Mutating a minibinder against V-type proton ATPase subunit F

Target sequence: MAANRTLISVIGDEDTITGLLLAGIGHINEQQKKNFLIVDSKTQVSTIEAAFQEYTERKDIAILLINQHIAEKIRPTVDKYQQAFPALLEIPSKDHPYDPSKDSILKRVQKLSGD

Starting binder: GSRDRLRRAFEAIGEVEYVLERLRDTLRELERKGDKDPEAKELIKSLKSYIKQIERLLERVESKYKGPGRRLFREVIKEVLRRFRRSRDDDDDD

Here is the predicted structure of the unmutated complex.
Amino acid sequence: MAANRTLISVIGDEDTITGLLLAGIGHINEQQKKNFLIVDSKTQVSTIEAAFQEYTERKDIAILLINQHIAEKIRPTVDKYQQAFPALLEIPSKDHPYDPSKDSILKRVQKLSGD
Amino acid sequence: GSRDRLRRAFEAIGEVEYVLERLRDTLRELERKGDKDPEAKELIKSLKSYIKQIERLLERVESKYKGPGRRLFREVIKEVLRRFRRSRDDDDDD
């Protein structure tokens, strides 16, 4: 039975998480585990690593969204991730533009196409 | 106000749409080269899978809005995409 992967998880700054939650992404029921992590300047890297590991190991999550500037804090972990599920997507935030050259998937494509 | 919160929500969605657009462009380029390398074929499969999952997410979000809310959704998405597309044109360095 294919996993009931219906949840969307988010690791992001407060502004990004607020916007996504208002759009209905990353919603949490009182009876379900929290599926988002708000990261600020006081958030330890180990906390980010732990959330990333939890969300990528859960069988009920279809997509994990992560702000790219936060992904940079755990870049080796993000770059090693190659599972089909959940889909991992690095996204910009309002104050941190997206850099395609840092994206884990796009780097893999670039390596194949011209090094 | 509530309009500002809704715009913020749609801006976040627009950022996802932009990255999806980048993945689609990358997939198209990879398929055009016709690389027979098994690693390239694996990456094509992964990209197609990710794109499909993200498309389903975005369809689900859009379906929640009707009338003026849907119009605002589309307006904000277009604004976000225009902003990032201009930046991409200057930074495209594969």

All structures and binding effects here come from computation, and none has been measured.

1. E15A/Q53M. In the starting binder, E15 on helix 1 lies against target P92 and S93, and Q53 on helix 2 against target I63 and F85. The predicted effect is strongly positive, and this becomes the parent sequence. A15 keeps only P92, while M53 keeps both partners. Binder Y18 also reaches target P92, and binder S49 reaches target F85. Methionine plausibly suits that greasy patch better than an amide, and alanine removes a charge beside a proline, but either mutation could be responsible.

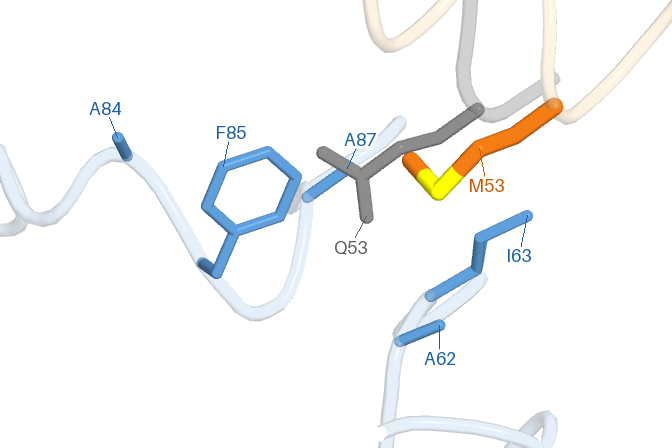
Q53M near target I63 and F85, with the old side chain gray, the new one orange and target residues blue. Here and below, any dashes link polar atoms that lie close in one sampled model; a bond that most other predictions lack is treated as absent in the text.

2. S49P/F84H. Binder S49 touches target F85, and binder F84, on helix 3, rests on target P92. The design scores far below the parent. P49 loses its contact, H84 stays on P92, and binder Y18 leaves it. Proline probably disturbs helix 2, and histidine offers a less hydrophobic ring.

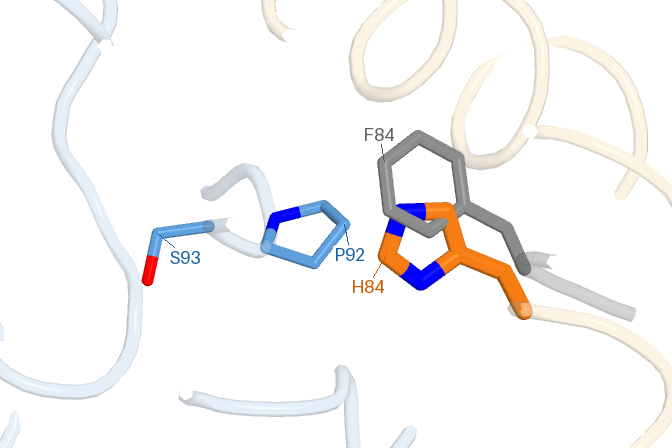
F84H beside target P92 and S93.

3. A12V/F84V. Binder A12 sits against target G19 and L20, and F84 against target P92. Here the predicted effect is large and negative. V12 adds target T16, but V84 no longer holds a contact. Valine may crowd the close approach to the target's glycine while being too short to replace the phenylalanine.

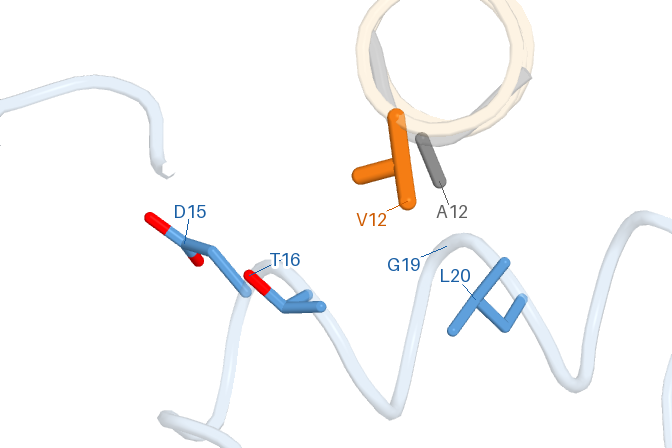
A12V among target D15, T16, G19 and L20.

4. A15Q/L43M. Binder A15 touches target P92, and L43 lies along target R108, V109 and L112. The predicted effect is neutral, so the parent stays. Both new residues keep the same partners. Methionine seems a fair substitute for leucine here, and position 15 apparently need not be tiny, unless the two effects cancel.

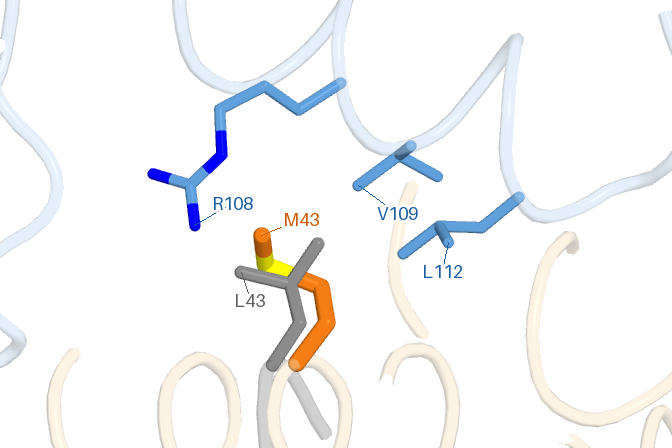
L43M with target R108, V109 and L112.

5. R5V/E39F. Binder R5 contacts target L22, and E39 contacts target L112. This pair scores well below the parent. V5 and F39 keep those leucines, while binder L43 loses target R108. The contacts don't explain much, though long charged side chains can cover a leucine with their carbon stems and generally favor helices more than valine does.

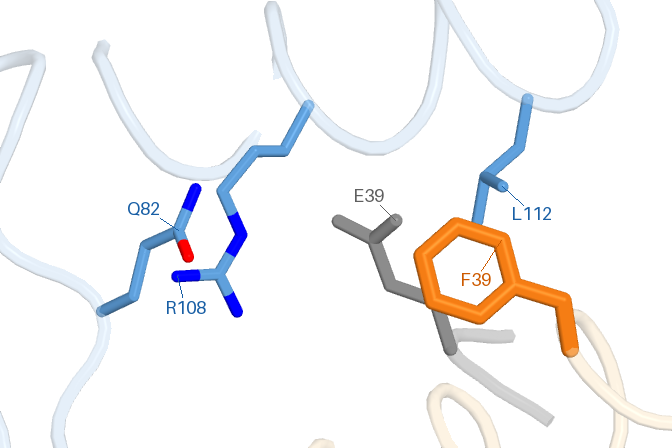
E39F near target Q82, R108 and L112.

6. R60Q/R83V. Binder R60 hydrogen-bonds to the backbone of target G24, and R83 just brushes target K94. The predicted effect is strongly negative. Neither replacement holds on to the target. Losing arginine's long reach to the backbone may contribute, though position 83 could matter too.

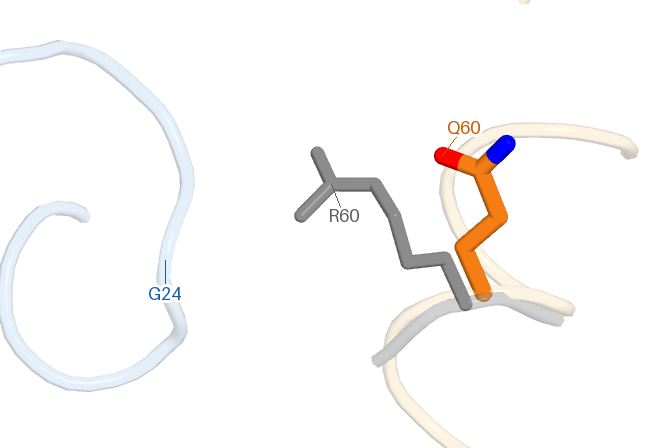
R60Q next to target G24.

7. R8L/R88A. Binder R8 forms a salt bridge with target D15 and touches T18, while R88 lies on target P100. The design scores above the parent and replaces it, carrying both mutations forward. L8 sits against D15 and T18, and A88 only grazes target Y98. The gain comes despite the lost salt bridge and a new close approach between binder D91 and target D99, both negative. Leucine may cover its site more snugly, or removing the bulky R88 may let helix 3 settle.

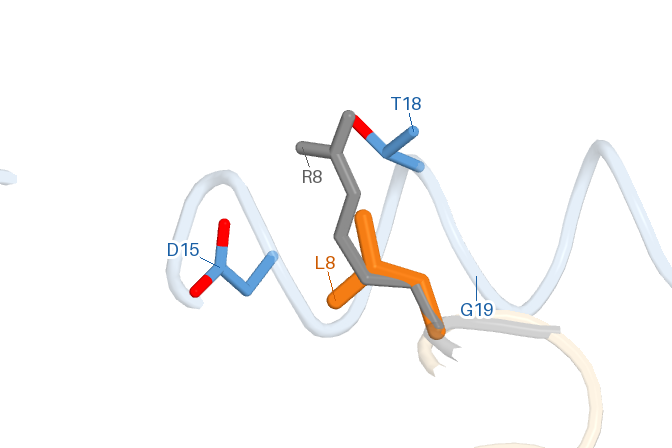
R8L with target D15, T18 and G19.

8. L8K/T26I. Binder L8 touches target D15 and T18, and T26 meets target L106 and V109. The result falls far below the new parent in the predictions. K8 restores the salt bridge to D15, and I26 keeps both hydrophobic partners. As in design 7, the version with the bridge does worse, perhaps because exposed ion pairs gain little in water. Isoleucine could also be too large at 26.

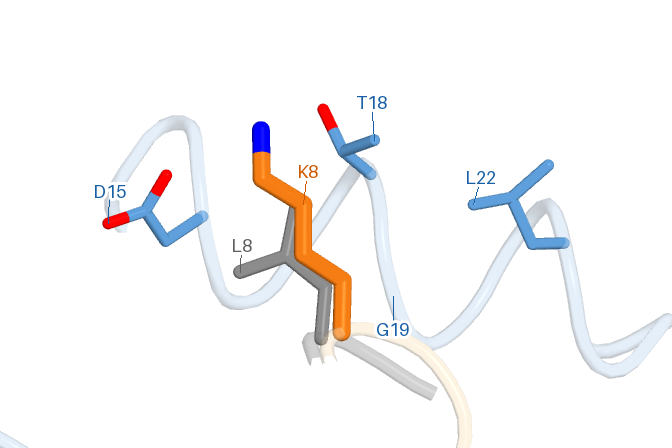
L8K near target D15, T18, G19 and L22.

9. S49E/K64Y. Binder S49 touches target F85, and K64 skims target A23 and G24. The predicted effect is negative by a wide margin. Y64 settles on G24, but E49 loses F85, and binder Y50 loses its hydrogen bond to the backbone of target A84. A carboxylate may be a poor neighbor for the phenyl ring, though the tyrosine could share the blame.

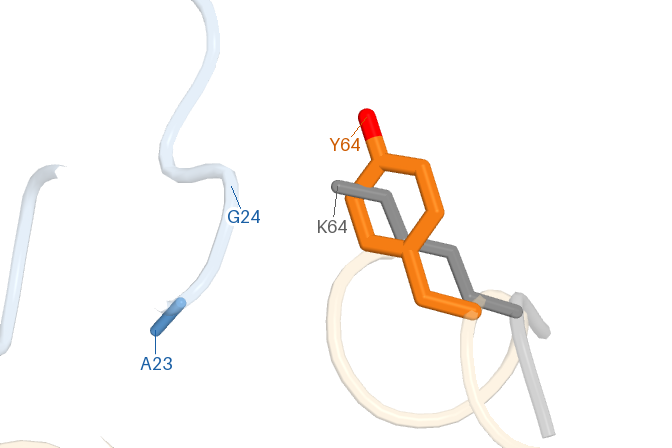
K64Y beside target A23 and G24.

10. R22N/Y50I. Binder R22 lightly touches target Y98, P100 and L106. Binder Y50 contacts target A84, F85, A87 and I105 and hydrogen-bonds to the A84 backbone. The design scores far below the parent. N22 retains only a faint contact with Y98, and I50 touches just A87. Y50 is the likelier loss, since isoleucine has neither its broad ring nor its hydroxyl.

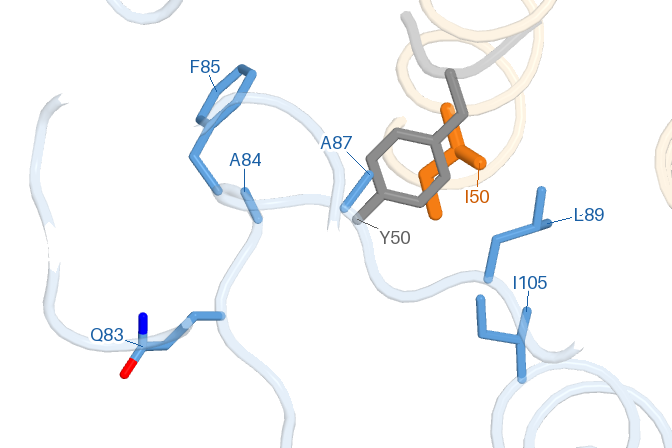
Y50I among target A84, F85, A87 and I105.

11. S46Y/D91I. Binder S46 grazes target A84, and D91 sits near the like charge of target D99. The predicted effect is heavily negative. Y46 hydrogen-bonds to target R108 and I91 meets target P97, but binder A9, Y18 and L23 lose target L22, P92 and L89, respectively. The added bulk may gain local contacts at the expense of how helix 1 sits.

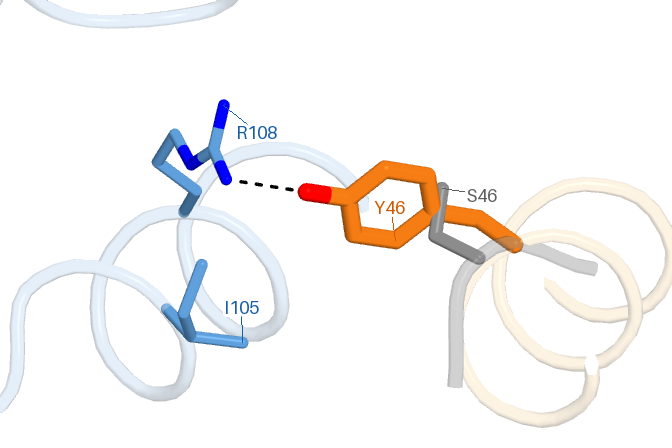
S46Y near target I105 and R108, with the old binder laid onto the new pose.

12. V19E/L43T. Binder V19 rests on target L89 and I91, and L43 on target R108 and V109. This scores much below the parent. The binder shifts position, with E19 hydrogen-bonding to target Y98 close to the negative D103, and T43 touching only target L112. Putting a charge against a hydrophobic strand is probably costly, and threonine covers less of the target helix than leucine or methionine.

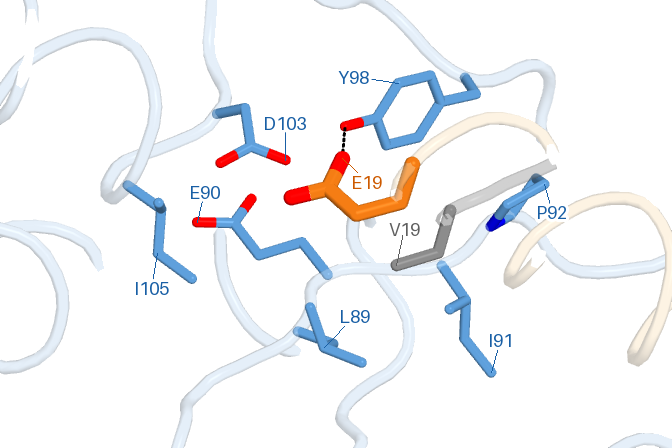
V19E near target L89, I91, Y98 and D103.

13. K33N/R60Y. Binder K33 touches target S113, while R60 has no lasting contact in this parent. A large negative effect is predicted. N33 loses S113, and Y60 only skims target G24. Asparagine is shorter than lysine and a poorer helix former, which may matter, and the new ring finds little to compensate.

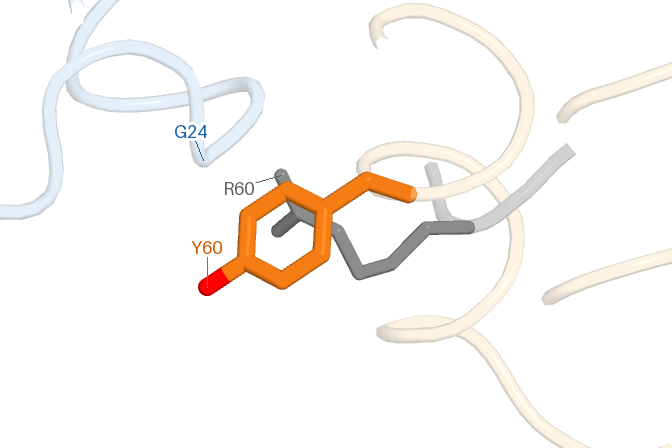
R60Y next to target G24.

14. L8D/L23M. Binder L8 lies on target D15 and T18, and L23 on target L89. The design scores far below the parent. D8 leaves both partners and merely brushes target G19, while M23 keeps L89. Repulsion from target D15 is a reasonable suspect, along with the loss of leucine's nonpolar surface.

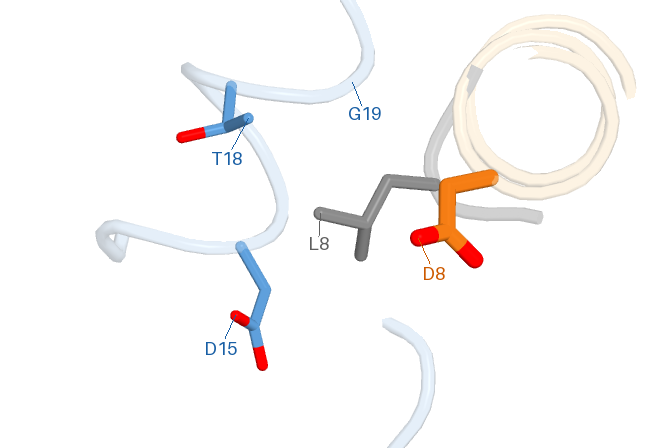
L8D with target D15, T18 and G19.

15. R5V/M53L. Binder R5 touches target L22, and M53 touches target I63 and F85. The predicted effect is sharply negative. Both positions keep their partners, yet binder A9, Y18 and L23 lose contacts. R5V also appears in design 5, which makes it suspect, although branched leucine may fit less well than flexible methionine.

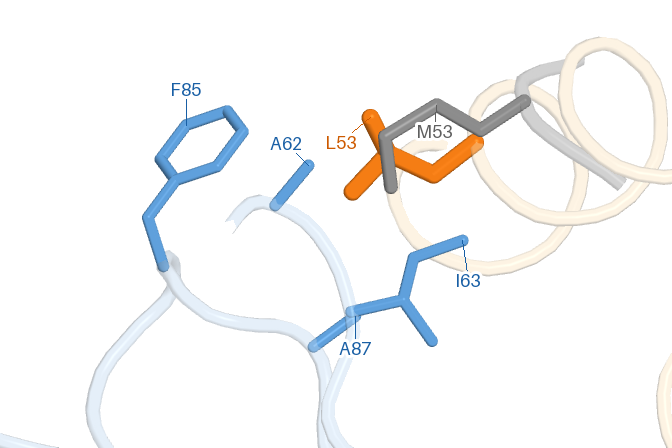
M53L near target A62, I63, F85 and A87.

16. S46G/D91A. Binder S46 has slight contact with target A84, and D91 is close to target D99. This one lands far below the parent in the predictions. Neither new residue keeps a contact. Glycine may loosen helix 2, and any benefit from removing the charge repulsion is not enough to show.

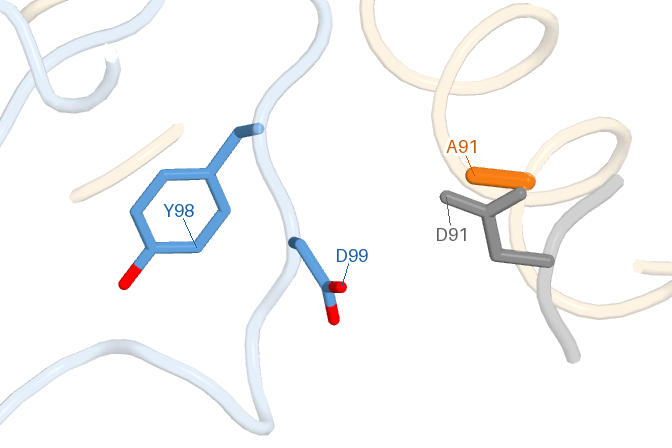
D91A beside target Y98 and D99.

17. R5K/A88M. Binder R5 contacts target L22, and A88 grazes target Y98. The predicted effect is again strongly negative. K5 keeps L22 and M88 presses more fully on Y98, but binder Y18, L23 and S49 lose their contacts with target P92, L89 and F85. Together with design 7, this hints that position 88 prefers a small residue, though R5K clouds the comparison.

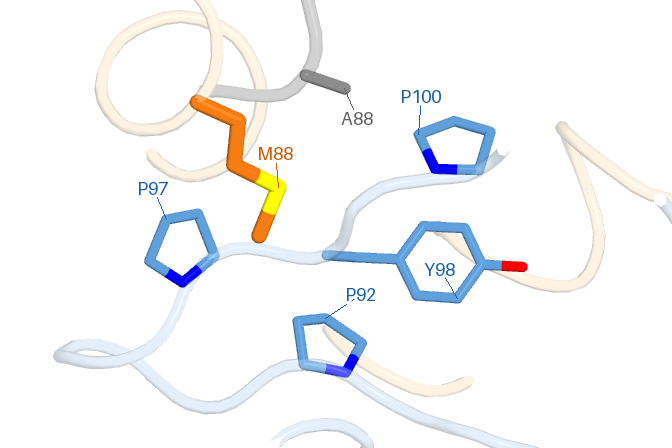
A88M among target P92, P97, Y98 and P100.

18. S87V/D91Q. Binder S87 touches target P97, and D91 neighbors target D99. The design scores well below the parent. V87 keeps P97, and Q91 lightly touches target P97, Y98 and D99, while the same helix 1 contacts disappear as in design 11. The local contacts offer no clear cause. Isoleucine, alanine and glutamine at 91 all remove the repulsion, but none of those designs improves the prediction.

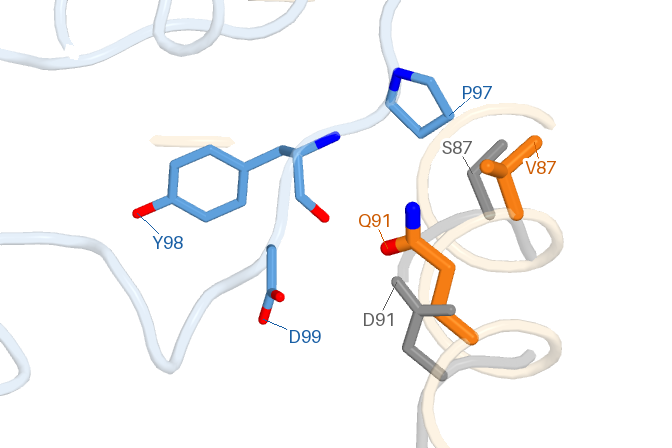
D91Q and S87V near target P97, Y98 and D99.

The best is design 7, which carries R8L/E15A/Q53M/R88A. It scores far above the starting binder, with a confidently predicted interface.

Final binder: GSRDRLRLAFEAIGAVEYVLERLRDTLRELERKGDKDPEAKELIKSLKSYIKMIERLLERVESKYKGPGRRLFREVIKEVLRRFRRSADDDDDD

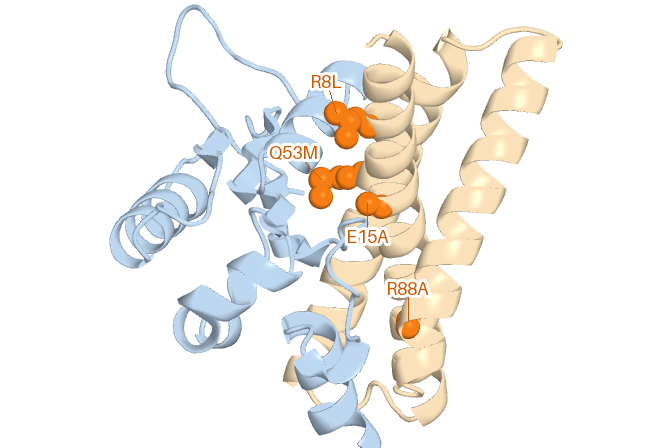
The final complex, with the target pale blue, the binder pale orange and side chains that differ from the start as orange spheres.

The predictions favor a mostly nonpolar face across binder helices 1 and 2, though every mutation came with a partner, so single-position preferences are inferences. On helix 1, that means leucine at 8 against target D15 and T18, a small residue at 12 against target G19 and L20, and hydrophobic V19 and L23 on the target strand around L89. On helix 2, the favored residues are tyrosine at 50 for its ring and its bond to the target A84 backbone, methionine at 53 against target I63 and F85, and leucine or methionine at 43 along target R108 and V109. Target P92 is covered by binder Y18, F84 and alanine or glutamine at 15, and the Y18 contact vanishes in most of the lower-scoring designs. Position 88 seems best kept small.

The predictions disfavor acidic residues at binder positions 8, 19 and 49, proline or glycine in helix 2, and smaller replacements for Y50 or F84. Adding a salt bridge, removing a repulsion or putting a larger hydrophobic residue at the rim does not reliably improve predicted binding, so check what each mutation does to the rest of the interface.